# Nanobody variants against a phage head morphogenesis domain-containing protein

The target is a phage head morphogenesis domain-containing protein.

Target sequence: MEITLESIAPNASLTKWYREQMQGMMDEMRSDLIQDVVKPMRSEIAMDGILDWMGHVIDGLVSRWQDRLDKLSTQVAQEVVGKAKTNYDKRLLGILRKRGFTVNFRPTKYMEDQAQIALGENVALIKSIGNEYLDKVRSAVWRSVKNGYDVESLIKQLKEIDGVTDRRAKNIAKDQTAKLNQAFENARAEELGITEAYWLHSHAGKTFRQSHVKANGTRFNIKEGLFLDGKWTNTGIEINCRCRKKLIIEIPESMA

Starting nanobody: QVQLQESGGGLVQPGGSLRLSCAASGSILSYDSMGWYRQPPGKQREWVATIKNDGKTDYADSVKGRFAISRDNAKNTVYLQMNDLKPEDTAVYYCNAKFRILESWGQGTQVTVSS

Computed backbone of the complex, before any changes:
Amino acid sequence: MEITLESIAPNASLTKWYREQMQGMMDEMRSDLIQDVVKPMRSEIAMDGILDWMGHVIDGLVSRWQDRLDKLSTQVAQEVVGKAKTNYDKRLLGILRKRGFTVNFRPTKYMEDQAQIALGENVALIKSIGNEYLDKVRSAVWRSVKNGYDVESLIKQLKEIDGVTDRRAKNIAKDQTAKLNQAFENARAEELGITEAYWLHSHAGKTFRQSHVKANGTRFNIKEGLFLDGKWTNTGIEINCRCRKKLIIEIPESMA
Amino acid sequence: QVQLQESGGGLVQPGGSLRLSCAASGSILSYDSMGWYRQPPGKQREWVATIKNDGKTDYADSVKGRFAISRDNAKNTVYLQMNDLKPEDTAVYYCNAKFRILESWGQGTQVTVSS
Repeated sequence: MEITLESIAPNASLTKWYREQMQGMMDEMRSDLIQDVVKPMRSEIAMDGILDWMGHVIDGLVSRWQDRLDKLSTQVAQEVVGKAKTNYDKRLLGILRKRGFTVNFRPTKYMEDQAQIALGENVALIKSIGNEYLDKVRSAVWRSVKNGYDVESLIKQLKEIDGVTDRRAKNIAKDQTAKLNQAFENARAEELGITEAYWLHSHAGKTFRQSHVKANGTRFNIKEGLFLDGKWTNTGIEINCRCRKKLIIEIPESMA
Repeated sequence: QVQLQESGGGLVQPGGSLRLSCAASGSILSYDSMGWYRQPPGKQREWVATIKNDGKTDYADSVKGRFAISRDNAKNTVYLQMNDLKPEDTAVYYCNAKFRILESWGQGTQVTVSS
């Protein structure tokens, strides 16, 4: 007997939390920069040796922030992966309980491997956005020095950098929480003996691939995916893909 | 929906016997295993016995030699024969069916062993 399960969307609160962690990290760096560079530059513009002083302060800030970034990237990545797993399992258990089942999910090598892959990927992404911020901030400071210690231009550039990195943090959080949701879904589907699903096209993206729209409602093998646009693909794999799936579980009729 | 229905519980004196039954709504051979659990008053639910699809049985140490799990495939029923009952066997007994990691439970039947 076949039962089609409701699709499970990524947790919106987790997506927001992840974005806020990355932005909070950069907000701390900005606060340090304002105190240690911007305020002194505004009040001491004619000071002898200001270039050497700024070089020392900037190098110290960058070194301290890189150390902090290494630690925080691991901590935040571990937490987003753990929360994504917990949120997925809670939702899946709720769906199964409504149908009269209980489940005792166990750690599996496949689940641990998926979590480890996602951990490494998210550490790299958090480091990348943090290093992008540092590089842009350093460049903006030296541009201000080159332009006669123009503090107002520096402040304007810092606001622009904040906008760019916030947009990237939003995209990382949305994309990575969607990918985590798919990875843990696939791991739990394997543990449940689920091999097939219905493709569910999401209208949440800004751009719709017509092949993915036409795939909506198609039954497919979860490991194989679908052959779309001249290649094999799957739900949530492609850039900006927000497609999901409805898992098909086979159970004994005596349990239905 | 009721999938598993226990029966056969009741009051019995120490040293006595009871046979519990668990009727399934469909073929019991489609499960990976069926079994019995019990929840003594004020304690956590504990495993008692299992019968696998291939007919192999296993028991908790506390009931080995006194309890026997069996099945009747034609009646889609699993049994727990409980002999030499002791006051510590007093509990609500639950039937359980497993398919892969999915589990289904009955409502339970009370067994009371008192002098």

All structures and changes in binding described here are computed predictions, not measurements.

## Ser104→Val

Binder Ser104, in CDR3, only grazes target Gly100 and Met255. With Ser104→Val, predicted binding comes out stronger than for the starting design, and this candidate becomes the reference, the design on which further changes are made and judged. Valine packs against target Phe101 and Met255. This nonpolar contact probably outweighs the loss of a hydrogen bond from binder Gln3 to the backbone of target Ala256.

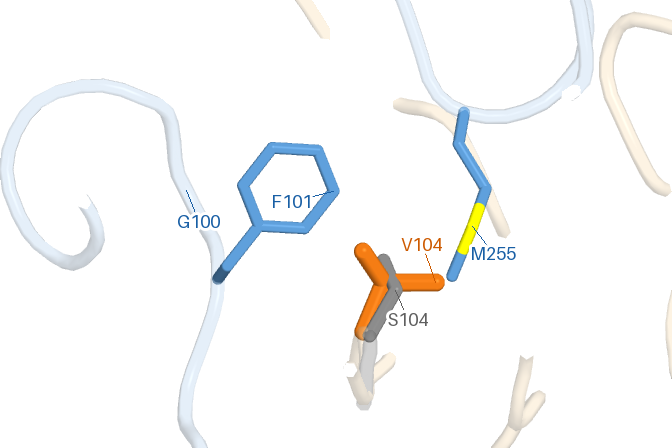
Ser104→Val, with the old side chain gray, the new one orange, and target Gly100, Phe101 and Met255 blue. The close-ups each come from a single predicted structure, whose polar contacts are dashed; only those that persist from model to model count as bonds in the text.

## Phe99→Val and Glu103→Thr

In CDR3, Phe99 rests on target Pro252 and Met255, while Glu103 forms a backbone-to-backbone hydrogen bond with target Thr102. The double change is predicted to compromise affinity, so the reference stands. No reliable bound arrangement emerges. Lost aromatic packing is a plausible cause, but the two effects cannot be separated.

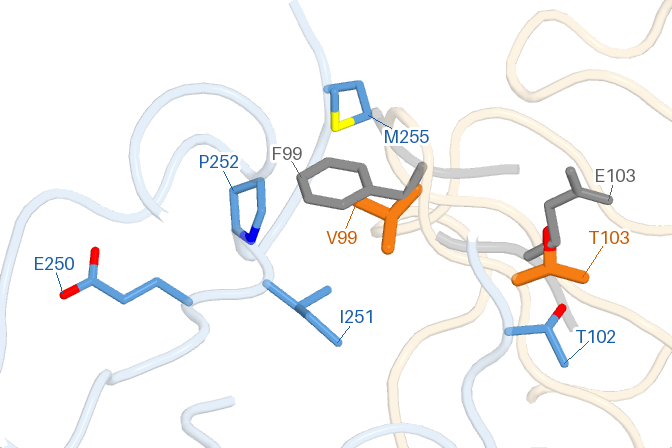
Phe99→Val and Glu103→Thr beside target Thr102, Pro252 and Met255.

## Ala97→Arg and Ile101→Val

Also in CDR3, Ala97 brushes target Met255, and Ile101 packs against target Val103, Phe105, Glu191 and Leu192. This candidate's computed affinity sinks below that of the reference, and its placement is uncertain. Arginine may crowd the loop, valine may underfill a largely hydrophobic patch, or both.

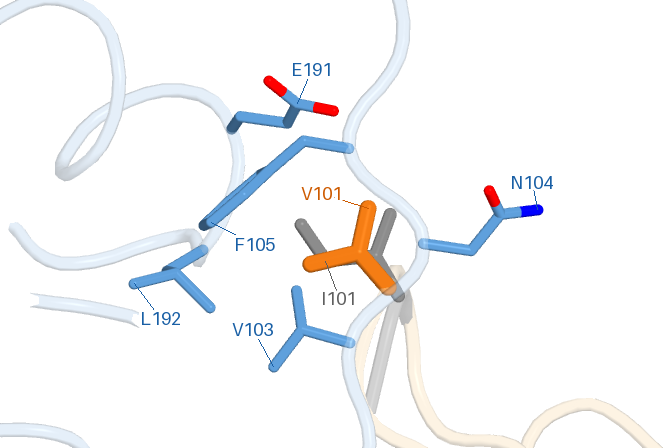
Ile101→Val beside target Val103, Phe105, Glu191 and Leu192.

## Val104→Tyr

Binder Val104 lies against target Phe101 and Met255. With Val104→Tyr, the modelled affinity of the binder for the target falls sharply. New contacts cannot be assigned with confidence, but the ring is probably too large for the space that valine occupies.

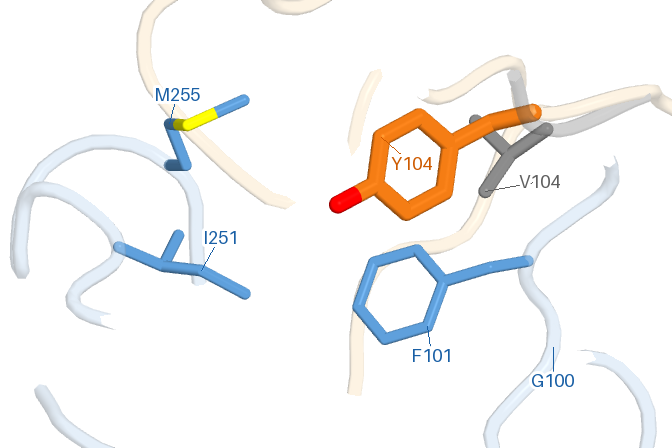
Val104→Tyr beside target Gly100, Phe101, Ile251 and Met255.

## Phe99→Ser

The ring of binder Phe99 contacts target Pro252 and Met255. With Phe99→Ser, predicted binding comes out far weaker than for the reference. Although the complex is poorly defined, this single change suggests that a small polar group cannot replace a broad nonpolar surface here.

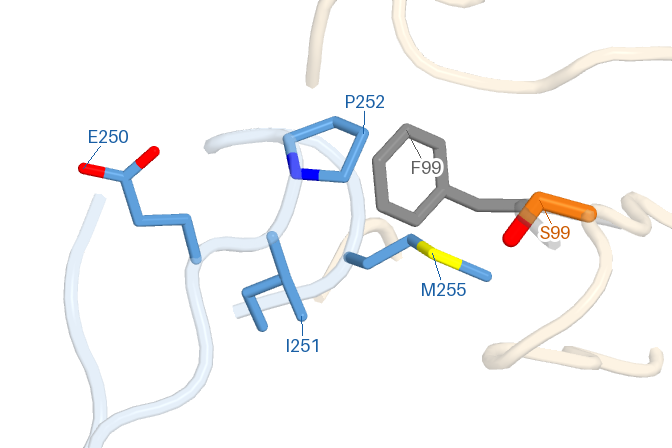
Phe99→Ser, laid onto the reference's pose, beside target Ile251, Pro252 and Met255.

## Arg100→Leu and Ile101→Ser

CDR3 Arg100 packs against target Gly193 and hydrogen-bonds to its backbone, while binder Ile101 covers the patch around target Val103 and Leu192. The paired change severely compromises computed affinity and leaves no trustworthy model of the complex. Leucine has no side-chain hydrogen-bond donor and serine offers little hydrophobic surface, so either could be responsible.

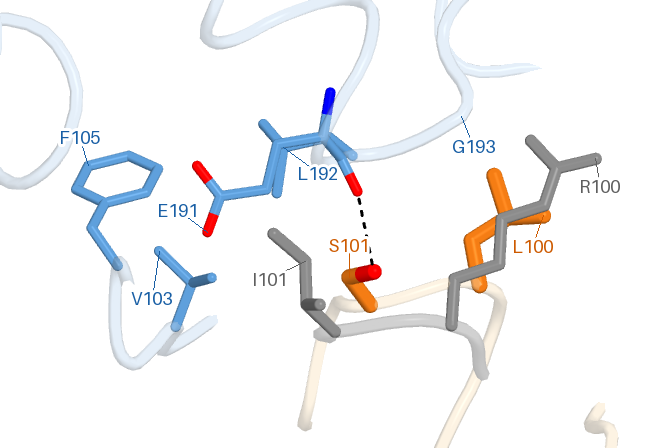
Arg100→Leu and Ile101→Ser beside target Val103, Phe105, Leu192 and Gly193.

## Val104→Asp

Binder Val104 has nonpolar partners, target Phe101 and Met255. The Val104→Asp candidate's affinity is expected to sink far below that of the reference. Its binding geometry is unresolved, but since aspartate is close to valine in size, the likely cost is burying a charge among hydrophobic groups.

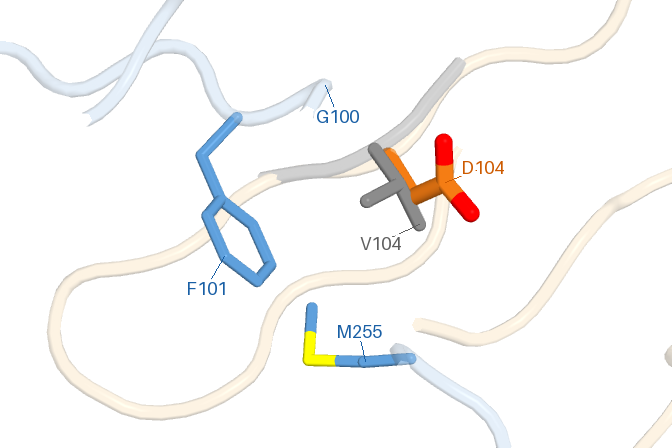
Val104→Asp, laid onto the reference's pose, beside target Gly100, Phe101 and Met255.

## Ser30→Gly and Leu102→Ile

CDR1 Ser30 touches target Pro252 and hydrogen-bonds to target Ser254, and CDR3 Leu102 sits among target Leu96, Phe101 and Leu192. With both changes, predicted affinity falls, and the binder cannot be placed reliably. Glycine removes a hydroxyl and adds flexibility, while isoleucine branches closer to the backbone than leucine. Either might disturb the fit.

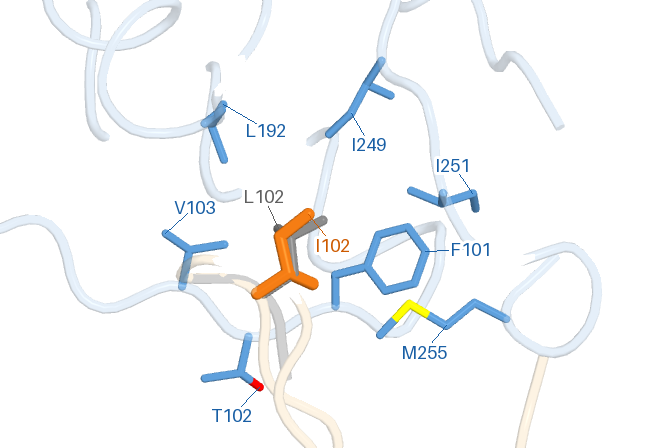
Leu102→Ile beside target Phe101, Val103, Leu192 and Ile249.

## Tyr31→Gln

CDR1 Tyr31 packs against target Ser254 and Met255 and hydrogen-bonds to that serine's side chain and backbone. With Tyr31→Gln, modelled binding comes out stronger than for the reference, and the change is carried forward. Glutamine still hydrogen-bonds to target Ser254 and now meets target Pro252, although binder Ser25 loses its bond to the Ser254 backbone. A flexible polar side chain may suit this target loop better than a ring.

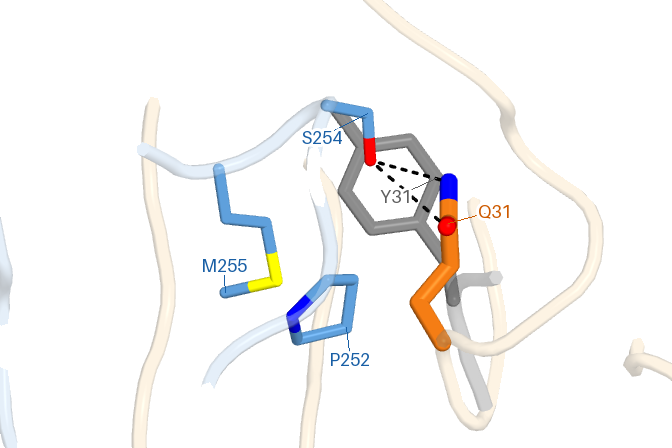
Tyr31→Gln beside target Pro252, Ser254 and Met255.

## Gln31→Phe

Binder Gln31 contacts target Pro252 and hydrogen-bonds to target Ser254. The Gln31→Phe change compromises predicted affinity, so glutamine stays. Phenylalanine lies against target Ser254 and Met255, as tyrosine does, but makes no hydrogen bond. Both aromatic residues trail glutamine, suggesting that ring packing is worth less here than a polar bond combined with the proline contact.

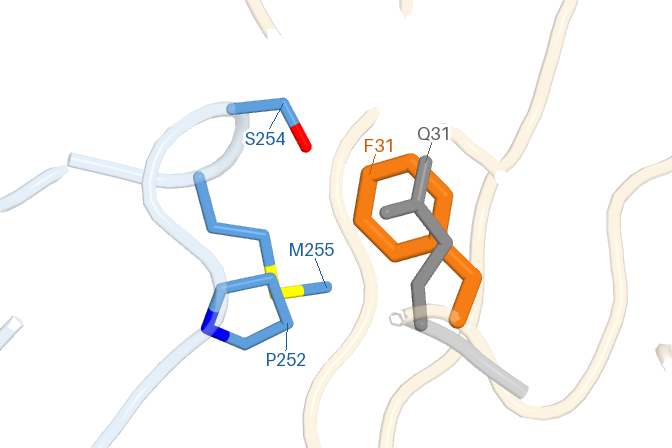
Gln31→Phe beside target Pro252, Ser254 and Met255.

## Ile101→Phe and Leu102→Met

Binder Ile101 contacts target Val103, Phe105, Glu191 and Leu192, and binder Leu102 contacts target Leu96, Phe101, Leu192 and Ile249. This candidate's computed affinity drops far below that of the reference, with no dependable bound structure. Both replacements are hydrophobic, so shape probably matters at one or both positions.

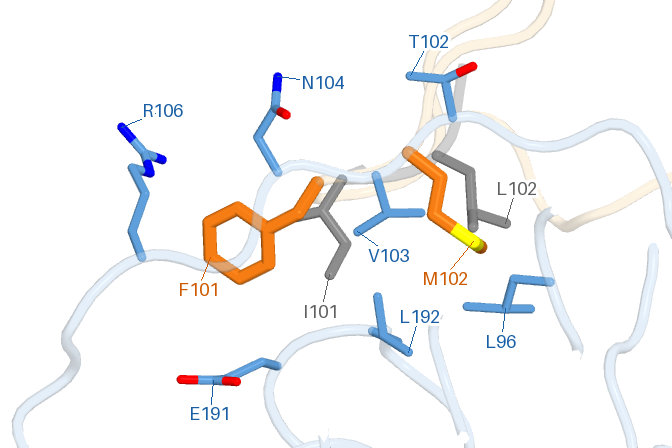
Ile101→Phe and Leu102→Met beside target Leu96, Val103, Glu191 and Leu192.

## Glu103→Asn

Binder Glu103 pairs its backbone with that of target Thr102. With Glu103→Asn, predicted affinity rises, giving a new reference. The backbone bond persists. Elsewhere, binder Val2 gains contact with target Phe101, binder Ser30 packs against target Ser254, and binder Gln31 shifts from target Pro252 to Ile251. The unchanged local contact does not explain the gain, which may reflect these shifts or the removal of a negative charge.

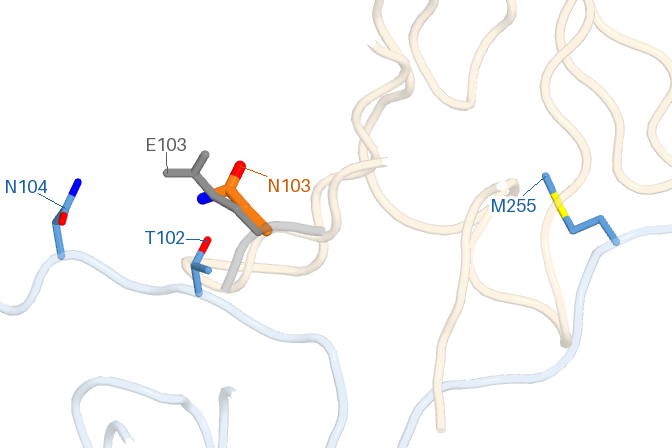
Glu103→Asn beside target Thr102, Asn104 and Met255.

## Ser30→Tyr

Binder Ser30 now rests against target Ser254. With Ser30→Tyr, computed binding comes out much weaker than for the reference. The new contacts are uncertain, but a bulky ring probably lacks room where CDR1 approaches the target loop.

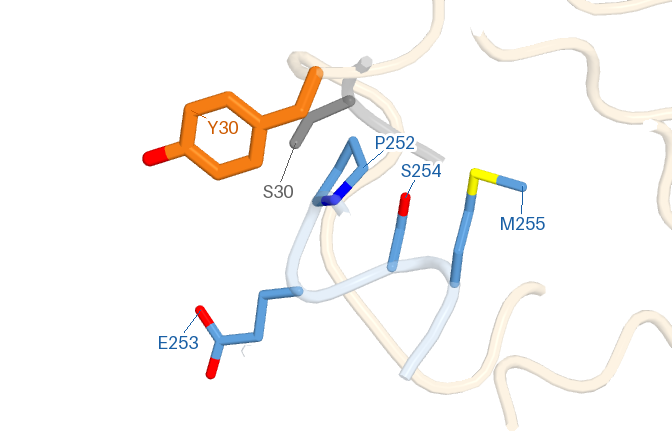
Ser30→Tyr beside target Pro252, Glu253, Ser254 and Met255.

## Gly26→Phe and Asp58→Lys

CDR1 Gly26 makes marginal contact with target Met1, and CDR2 Asp58 has no persistent target partner. The double change is predicted to boost affinity, and both substitutions enter the reference. Phe26 only skims target Met1 and Ile251, and Lys58 also lacks a steady partner.

Binder Val2 gains packing with target Met1 and Gly100, and binder Ser30 replaces Ser27 in hydrogen-bonding to the target Pro252 backbone. Binder Ser30 and Gln31 lose their packing with target Ser254 and Ile251, respectively. The benefit may be indirect, and neither change can be credited alone.

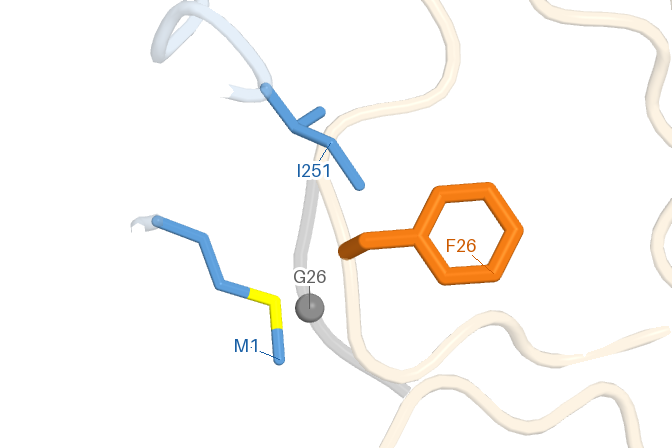
Gly26→Phe beside target Met1 and Ile251.

## Leu102→Ile

Binder Leu102 nestles among target Leu96, Phe101, Leu192 and Ile249. The Leu102→Ile candidate's modelled affinity sinks far below that of the reference, and no convincing pose is found. Because the two residues are isomers, this hydrophobic site appears sensitive to where the side chain branches.

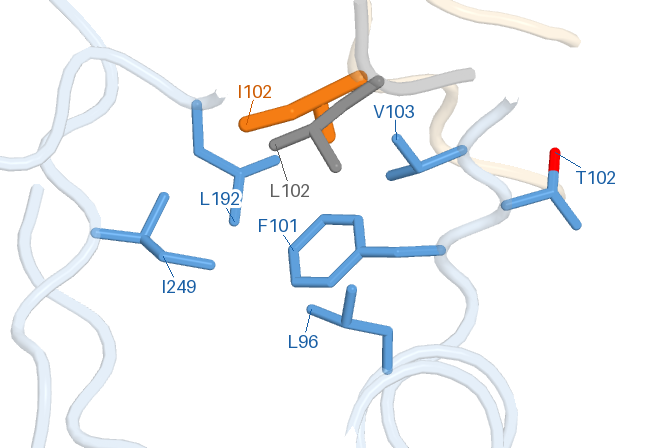
Leu102→Ile beside target Leu96, Phe101, Leu192 and Ile249.

## Phe26→Ala

Binder Phe26 lightly touches target Met1 and Ile251. With Phe26→Ala, predicted affinity falls, and phenylalanine is retained. Alanine packs against target Met1, binder Ser27 and Gln31 gain hydrogen bonds to the target Pro252 backbone, and Gln31 regains target Ile251. However, binder Val2 loses target Met1 and Gly100, and Ser27 loses target Glu253. The ring may therefore help mainly by positioning its neighbours.

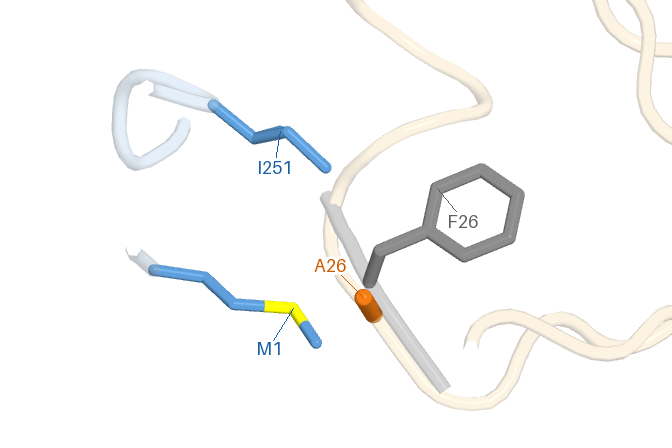
Phe26→Ala beside target Met1 and Ile251.

## Final design

The best design carries Gly26→Phe, Tyr31→Gln, Asp58→Lys, Glu103→Asn and Ser104→Val. It is predicted to bind far more strongly than the starting nanobody, and its interface is modelled with confidence.

Final sequence: QVQLQESGGGLVQPGGSLRLSCAASFSILSQDSMGWYRQPPGKQREWVATIKNDGKTKYADSVKGRFAISRDNAKNTVYLQMNDLKPEDTAVYYCNAKFRILNVWGQGTQVTVSS

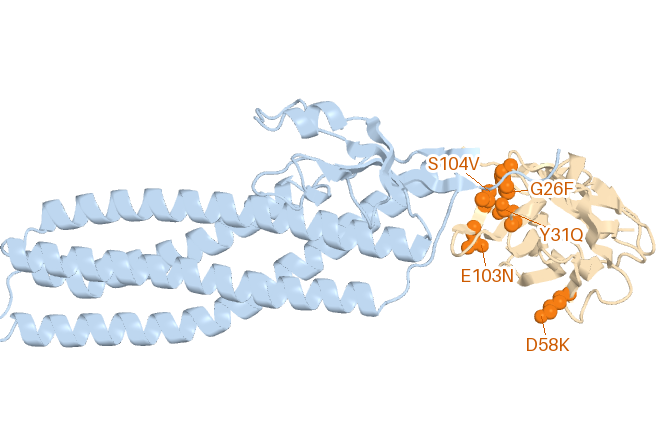
The final complex, with the target pale blue, the binder pale orange, and side chains that differ from the start as orange spheres.

## What the predictions favor

The predictions favor a closely fitted, largely hydrophobic CDR3. Binder Phe99 lies on target Ile251 and Pro252, and binder Leu102 supplies the particular shape preferred by target Leu96, Phe101, Leu192 and Ile249. Binder position 104 favors compact, nonpolar valine against target Phe101. Binder Arg100, bonded to target Gly193, and Ile101, on the patch around target Val103, appear worth keeping, although neither is changed alone. At binder position 103, asparagine is preferred to glutamate, with the same backbone bond to target Thr102.

In CDR1, the predictions favor small Ser30 and polar Gln31 near the target's C-terminal loop, and phenylalanine over alanine at position 26. They disfavor the aromatic residues tried at binder positions 30 and 31, a small polar residue at 99, altered branching at 102, and a large ring or negative charge at 104.